The target is an antibiotic biosynthesis monooxygenase from Actinomycetota. The site considered here runs mainly from a helical stretch through a proline-containing loop into a β-strand.

Target sequence: MDAGQAFGFLVTLEAIPGRQHDVIEFLKKARQLVEAEHGTRTWYAFRSGSTTFGIFDTFDTADDRGVHLHGEVRAALEEFGDELFSAPPVITPVEVLGSKPRT

Starting nanobody (VHH): EVQLVESGGRLVRTGGSLRLSCAASGRIDRVKWMGWFRQAPGKEREVVAAIRWRSDRTWHADFVKGRFTISRDNAKNTVYLQMNSLKPEDTAVYYCAAGDGFTISEGLDYWGQGTQVTVSS

Here is the predicted structure of the unmutated complex.
Amino acid sequence: MDAGQAFGFLVTLEAIPGRQHDVIEFLKKARQLVEAEHGTRTWYAFRSGSTTFGIFDTFDTADDRGVHLHGEVRAALEEFGDELFSAPPVITPVEVLGSKPRT
Amino acid sequence: EVQLVESGGRLVRTGGSLRLSCAASGRIDRVKWMGWFRQAPGKEREVVAAIRWRSDRTWHADFVKGRFTISRDNAKNTVYLQMNSLKPEDTAVYYCAAGDGFTISEGLDYWGQGTQVTVSS
């Protein structure tokens, strides 16, 4: 039964060398902003390399995903991203094929 | 409100060179970046290179670094992709894109119709 198949975004973030700490602080603020978004089911910010970061988040519906795309985290990326990232952040819609929630 | 017209795609030999052009028109005063994407058959669309509209800051994907160069002609509102040392795996439809934000998001960005690049062995 595929009930609970979720919608998501994978966001790719490449920090300007020397601004990695600022990116970490930005992501901590972004988590606080997303706490107020009822339609954002899960949200993970991660670091996968020296300057390589990302966000993975999930939504129950495409409408909830659309609300997030136009939300405060996206607005913060638009406002501060030029100062933090060497490449434009890339926001890729994904289909969540499976997850293992906590018991 | 932003129109993008690509040109320059064609058949070239492995090791060859090609320059793609993308002319922008319409409400370009709000465009923050332009860039190139590609999509090979059966593969996901991927970003190749991007350039800031009002500066010379550029970005190139690792798989094209050293071979492709994005550039801009402000007088013509045109962005170029110079493609050197072409390989068969560079075969794809190449799309020009532009956005009015600092992020790349397919649902919020403007896209051209694409131009086919084919690299023969």

Every structure and binding outcome below was predicted from a computed complex, and none was measured. Residues are numbered sequentially along each chain, without an antibody scheme, and all substitutions were in the binder. The starting design could not be placed reliably on the target.

## Round 1: CDR1 and CDR3

Asp29Ser/Gly101Ser/Phe102Leu/Leu108Pro had a negative predicted effect relative to the starting design. Losing a glycine and gaining a proline would tend to restrict the CDR3 backbone, but neither design had a dependable pose from which to read a cause.

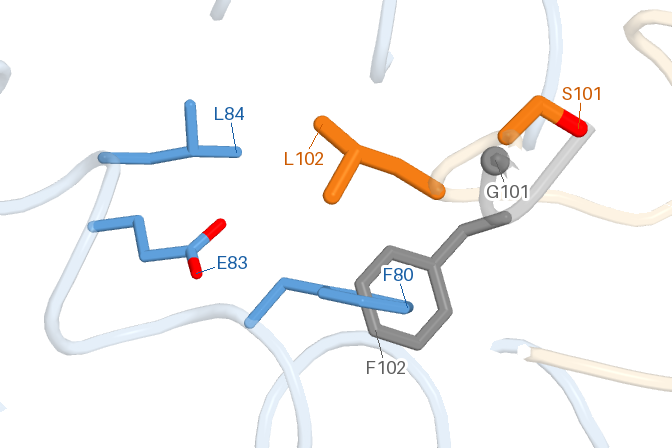
Phe102Leu and Gly101Ser (old side chains gray, new orange) with target Phe80, Glu83 and Leu84 (blue), the old binder overlaid on the new pose. Each close-up shows one of several predicted models, with close polar atoms joined by dashes; the discussion ignores those that don't recur across predictions.

## Round 2: CDR2

The predicted effect of Arg52Tyr/Trp59Val was also negative. It exchanged a positive charge for an aromatic ring and a large indole for a small branched group, and the binder's placement stayed uncertain.

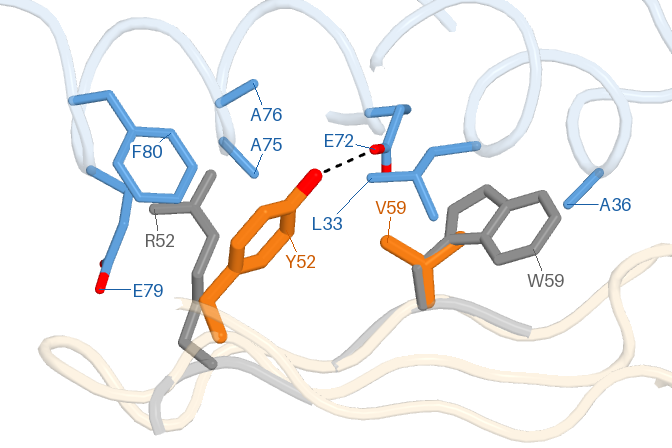
Arg52Tyr and Trp59Val with target Leu33, Glu72, Glu79 and Phe80, the old binder overlaid on the new pose.

## Round 3: CDR2 and CDR3

Arg52Lys/Ile104Leu/Ser105Ala/Leu108Phe gave a negative predicted effect. Keeping the charge at 52 while making CDR3 somewhat less polar produced no credible interface.

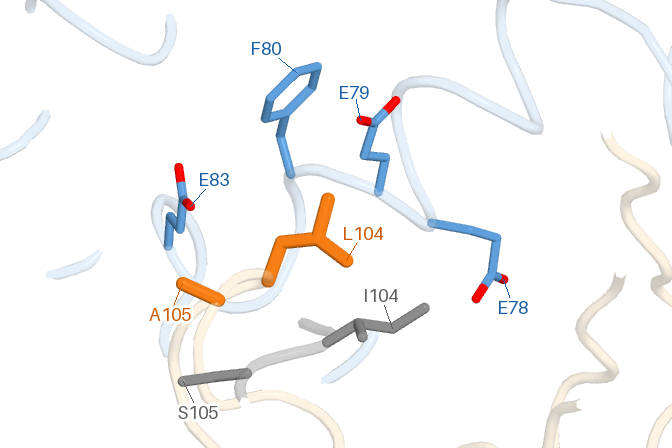
Ile104Leu and Ser105Ala with target Glu78, Glu79, Phe80 and Glu83, the old binder overlaid on the new pose.

## Round 4: Positions 52 and 105

For Arg52Tyr/Ser105Lys, the predicted effect was negative. The pair removed a positive charge from CDR2 and added one to CDR3, with no trustworthy contacts to explain the result.

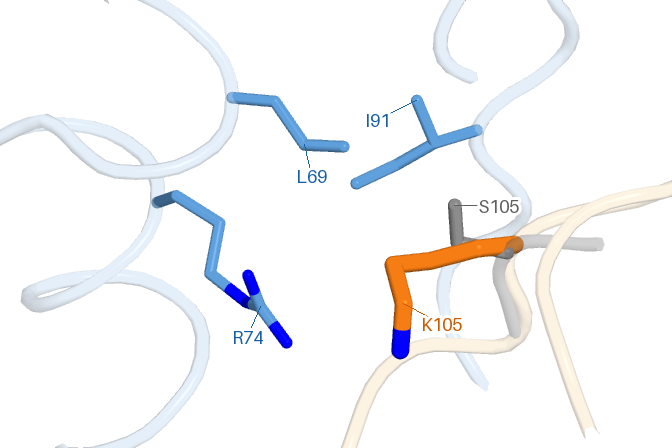
Ser105Lys with target Leu69, Arg74 and Ile91.

## Round 5: CDR2 and CDR3

Arg52Lys/Gly101Glu/Phe102Met/Leu108Asn was predicted to have a negative effect. CDR3 became more polar and lost a phenyl ring, and the binding mode remained unresolved.

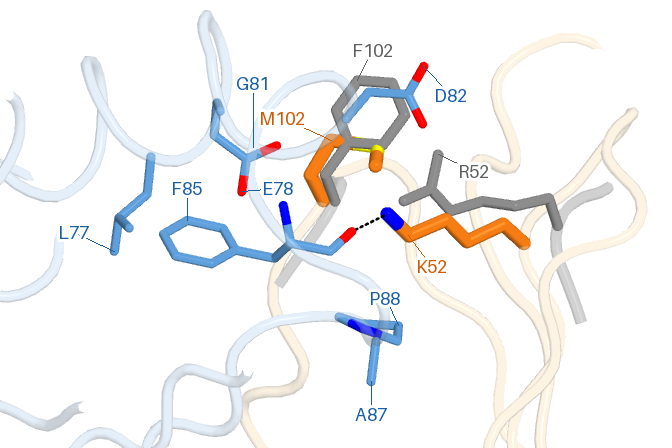
Phe102Met and Arg52Lys with target Leu77, Glu78, Asp82, Phe85 and Pro88.

## Round 6: Positions 52 and 108

Arg52Lys/Leu108Val had a negative predicted effect, leaving the start as the best design so far. Both substitutions were conservative, and without a reliable pose the cause was unclear.

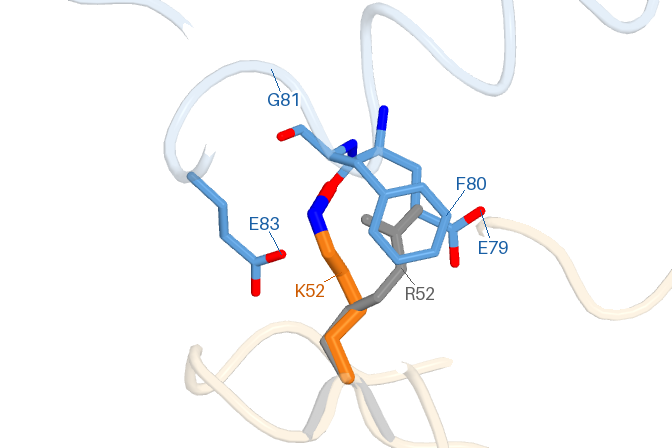
Arg52Lys with target Glu79, Phe80, Gly81 and Glu83, the old binder overlaid on the new pose.

## Round 7: CDR2 and CDR3

With Arg52Asn/Thr103Val/Ser105Thr/Gly107Glu, the predicted effect was positive, and all four substitutions were carried forward. The binder now had an interpretable pose. Its Val103 lay against target Arg74, Leu77, Glu78, Pro89 and Ile91, and made a backbone hydrogen bond to Glu78. Valine has a methyl where threonine has a hydroxyl, which plausibly suited this partly hydrophobic patch between helix and strand.

Binder Thr105, with one more methyl than serine, rested on target Leu69 and Ile91. Binder Glu107 reached target Leu69 and hydrogen-bonded to His70, while binder Asn52 hydrogen-bonded to target Asp82. Because the four came together, none could be credited alone.

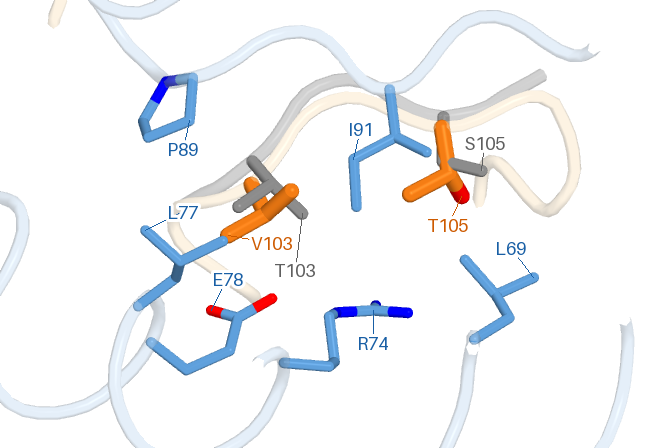
Thr103Val and Ser105Thr with target Leu69, Arg74, Leu77, Glu78, Pro89 and Ile91.

## Round 8: CDR2 and CDR3

Arg57His/Phe102Tyr/Val103Asn/Glu107Lys had a strongly negative predicted effect against the new best design, and the pose became unreliable. Binder Arg57 had formed a salt bridge with target Asp82, which a shorter, mostly neutral histidine would struggle to keep. The set also put a polar amide at the closely packed position 103 and reversed the charge beside target His70. Any of these could have contributed.

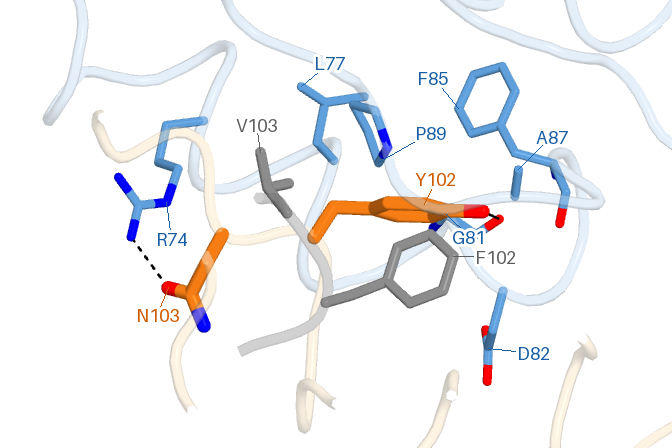
Phe102Tyr and Val103Asn with target Arg74, Leu77, Asp82, Phe85 and Pro89.

## Round 9: Positions 52 and 103

The predicted effect of Asn52Asp/Val103Ile was negative, and the binder could no longer be placed with confidence. Aspartate may have repelled target Asp82, the asparagine's former partner, or isoleucine's extra carbon may have crowded the space that valine had filled.

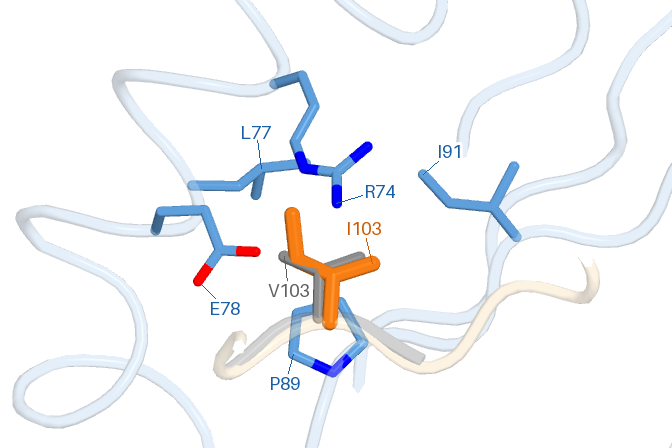
Val103Ile with target Arg74, Leu77, Glu78, Pro89 and Ile91.

## Round 10: CDR2 and CDR3

Trp59Ile/Phe102Ala/Val103Asn/Glu107Ser produced a large negative predicted effect and left no dependable pose. Binder Trp59 had covered target Ala87, and binder Phe102 had lain across target Gly81, Asp82, Pro88 and Pro89. Shrinking both probably removed packing surface, while Asn103 added polarity and Ser107 may have fallen short of target His70.

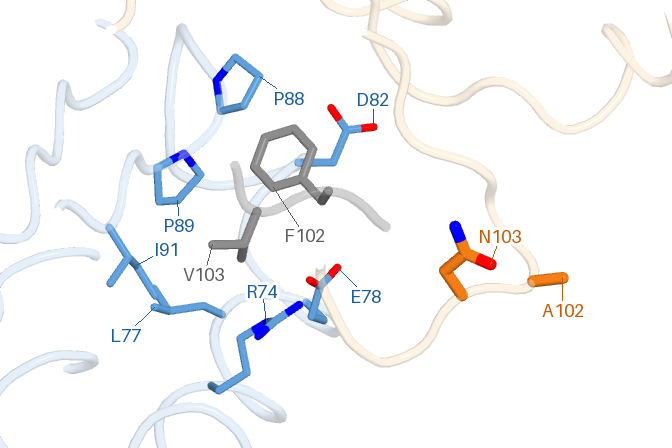
Phe102Ala and Val103Asn with target Leu77, Glu78, Asp82, Pro88 and Pro89, the variant overlaid on the earlier design's pose.

## Round 11: CDR2 and CDR3

For Arg54Asn/Trp59Met/Val103Leu/Thr105Trp, the predicted effect was strongly negative. Binder Arg54 had only grazed target Asp82, whereas Val103 and Thr105 had both sat against target Ile91. Enlarging those two may have overfilled the space, although the uncertain pose and the simultaneous loss of binder Trp59 left the cause open.

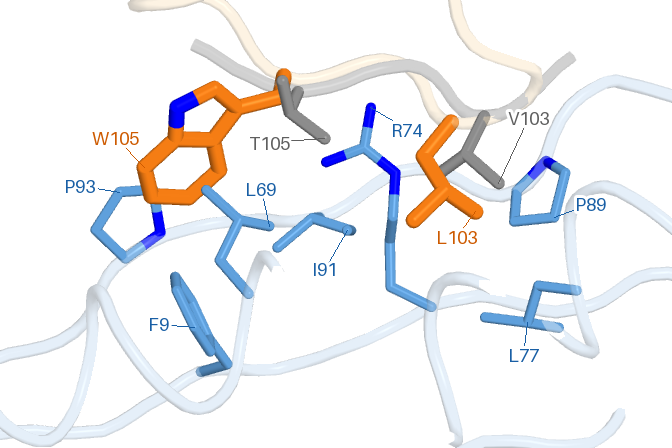
Val103Leu and Thr105Trp with target Phe9, Leu69, Leu77, Ile91 and Pro93.

## Round 12: Positions 57 and 102

Arg57Trp/Phe102Tyr had a negative predicted effect, again with doubtful placement. Tryptophan could not replace arginine's salt bridge to target Asp82, and tyrosine added a hydroxyl to a ring that had lain against the target's prolines. Either might have been responsible.

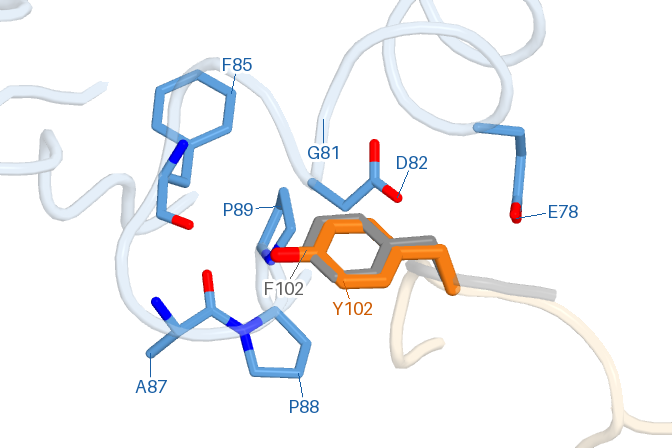
Phe102Tyr with target Glu78, Gly81, Asp82, Pro88 and Pro89.

## Round 13: All three CDRs

A negative predicted effect followed Val31Ile/Asn52Arg/Ile104Val/Thr105Asp, and the pose was unresolved. Binder Val31 had made no lasting target contact. Binder Ile104 had paired its backbone with target Pro89 and Ile91, as valine also could. The likelier costs were therefore a charged Asp105 against hydrophobic target Leu69 and Ile91, or the return of a long arginine at 52.

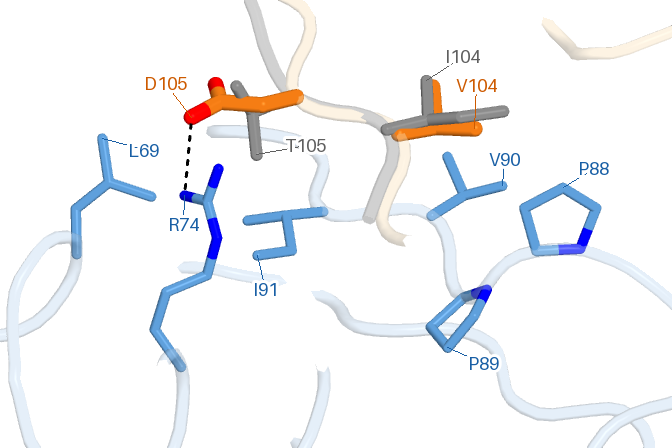
Ile104Val and Thr105Asp with target Leu69, Arg74, Pro89, Val90 and Ile91.

## Round 14: Positions 33 and 102

Trp33Asn/Phe102Leu had a strongly positive predicted effect, and this variant became the best design so far. Both aromatic rings had pressed on target Pro88. Binder Asn33 now only brushed it, while Leu102 left the prolines, settled against target Glu78, Gly81 and Asp82, and kept its backbone hydrogen bond to Glu78.

Elsewhere, binder Trp59 gained contact with target Val90, Asn52 lost its hydrogen bond to target Asp82, and Ile104 no longer rested on target Pro88. Less bulk around that proline may have let the binder seat better. Neither substitution was tested alone, and Phe102Leu had been part of an unfavorable set in round 1, so context probably mattered.

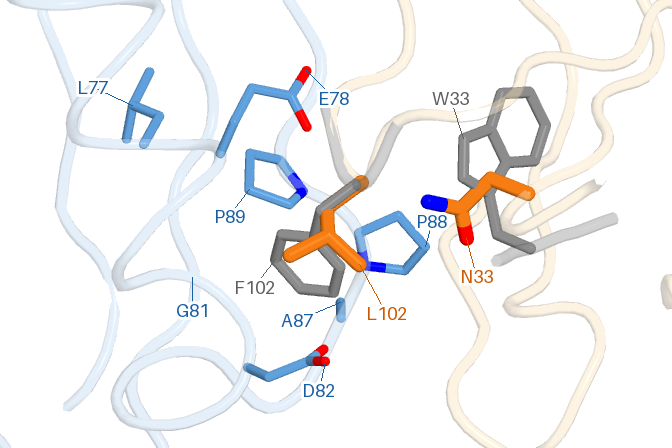
Phe102Leu and Trp33Asn with target Glu78, Gly81, Asp82, Pro88 and Pro89.

## Round 15: CDR2

The predicted effect of Ile51Val/Asn52Lys was negative. Binder position 51 skimmed target Pro88 both before and after. Lys52 turned marginal contacts into a salt bridge with target Asp82 and packing against Pro88, but binder Arg57 lost its hydrogen bonds to the backbone of target Asp82 and Phe85. The lysine may have competed with the arginine, so that the new salt bridge cost more than it gave.

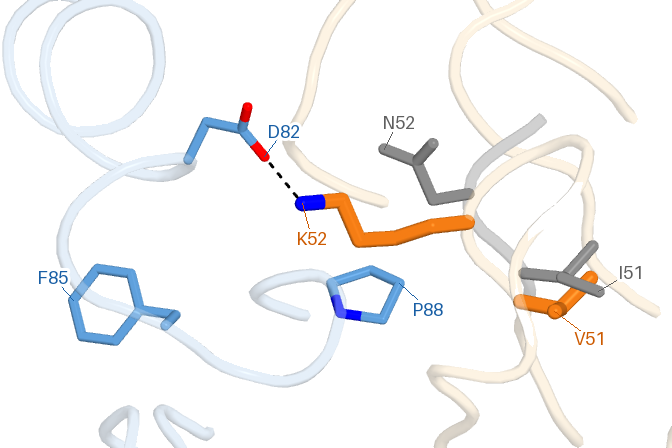
Asn52Lys and Ile51Val with target Asp82, Phe85 and Pro88.

## Round 16: CDR3

Gly101Ser/Leu102Phe/Ile104Val/Glu107Gly gave a large negative predicted effect. Binder Gly107 lost the contacts with target Leu69 and His70. Phe102 kept its backbone hydrogen bond but packed only against target Asp82. These losses seemed the likeliest causes, since Ser101 made only glancing contacts and Val104 preserved the backbone pairing. Binder Val104 and Asn33 also gained packing against target Pro88, which did not rescue the design.

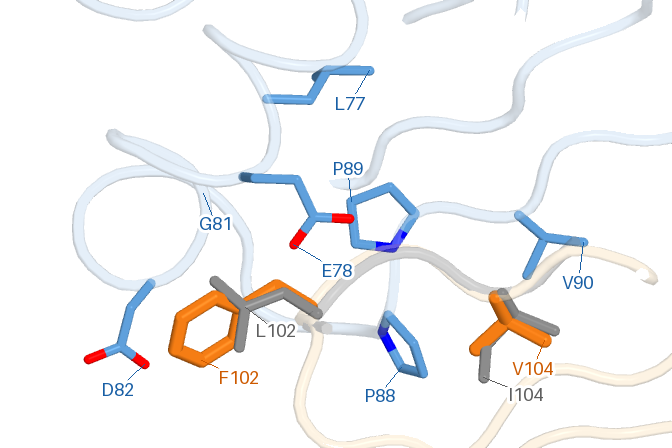
Leu102Phe and Ile104Val with target Glu78, Asp82, Pro88, Pro89 and Val90.

## Round 17: Positions 57 and 106

With Arg57Lys/Glu106Thr, the predicted effect was essentially neutral, and the pair was not kept. Binder Lys57 reproduced arginine's salt bridge to target Asp82, its hydrogen bonds to the Asp82 and Phe85 backbone, and its contact with Ser86. Binder Thr106 rested on target Pro93 as glutamate had, suggesting that this contact did not need a charge.

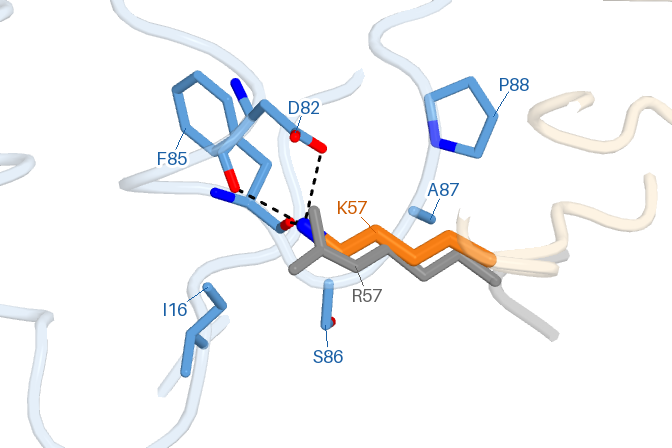
Arg57Lys with target Ile16, Asp82, Phe85 and Ser86.

## The best design

The best design came from round 14 and carried Trp33Asn/Arg52Asn/Phe102Leu/Thr103Val/Ser105Thr/Gly107Glu. The combined predicted effect relative to the start was strongly positive, and the interface was modeled with moderate confidence.

Final sequence: EVQLVESGGRLVRTGGSLRLSCAASGRIDRVKNMGWFRQAPGKEREVVAAINWRSDRTWHADFVKGRFTISRDNAKNTVYLQMNSLKPEDTAVYYCAAGDGLVITEELDYWGQGTQVTVSS

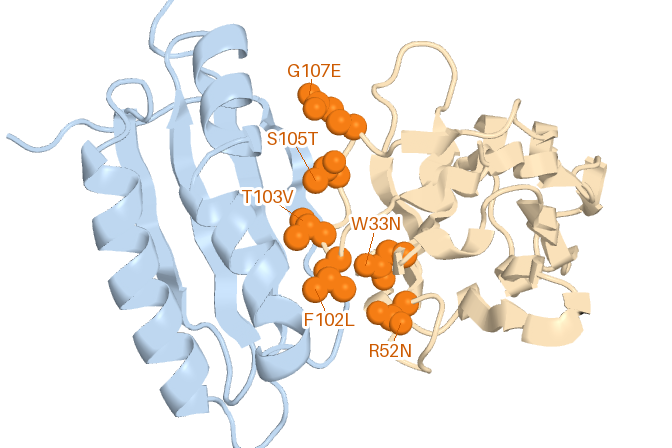
The final complex, with the target pale blue, the binder pale orange and the side chains that differ from the start as orange spheres.

## What the predictions favored

The predictions favored an interface carried by binder residues 102–107 of CDR3, supported by CDR2. Substitutions always came in groups, so single-position preferences remained inferences.

Against the target's helix, the favored binder residues were an aliphatic Leu102 and a compact, nonpolar Val103. Binder Ile104 paired its backbone with target Pro89 and Ile91, and a small, uncharged Thr105 fitted against target Leu69 and Ile91. Position 106 accepted glutamate or threonine, while 107 appeared to need a polar side chain, such as glutamate, able to reach target His70. In CDR2, the models favored a long cation at 57, arginine or lysine, for target Asp82, along with a neutral Asn52 and a broad Trp59 over target Ala87 and Val90. In CDR1, a small Asn33 did well alongside Leu102.

The predictions argued against polar or larger residues at binder 103, bulk or charge at 105, a charge at 52, loss of the cation at 57, a short or positive side chain at 107, and aromatic crowding around target Pro88.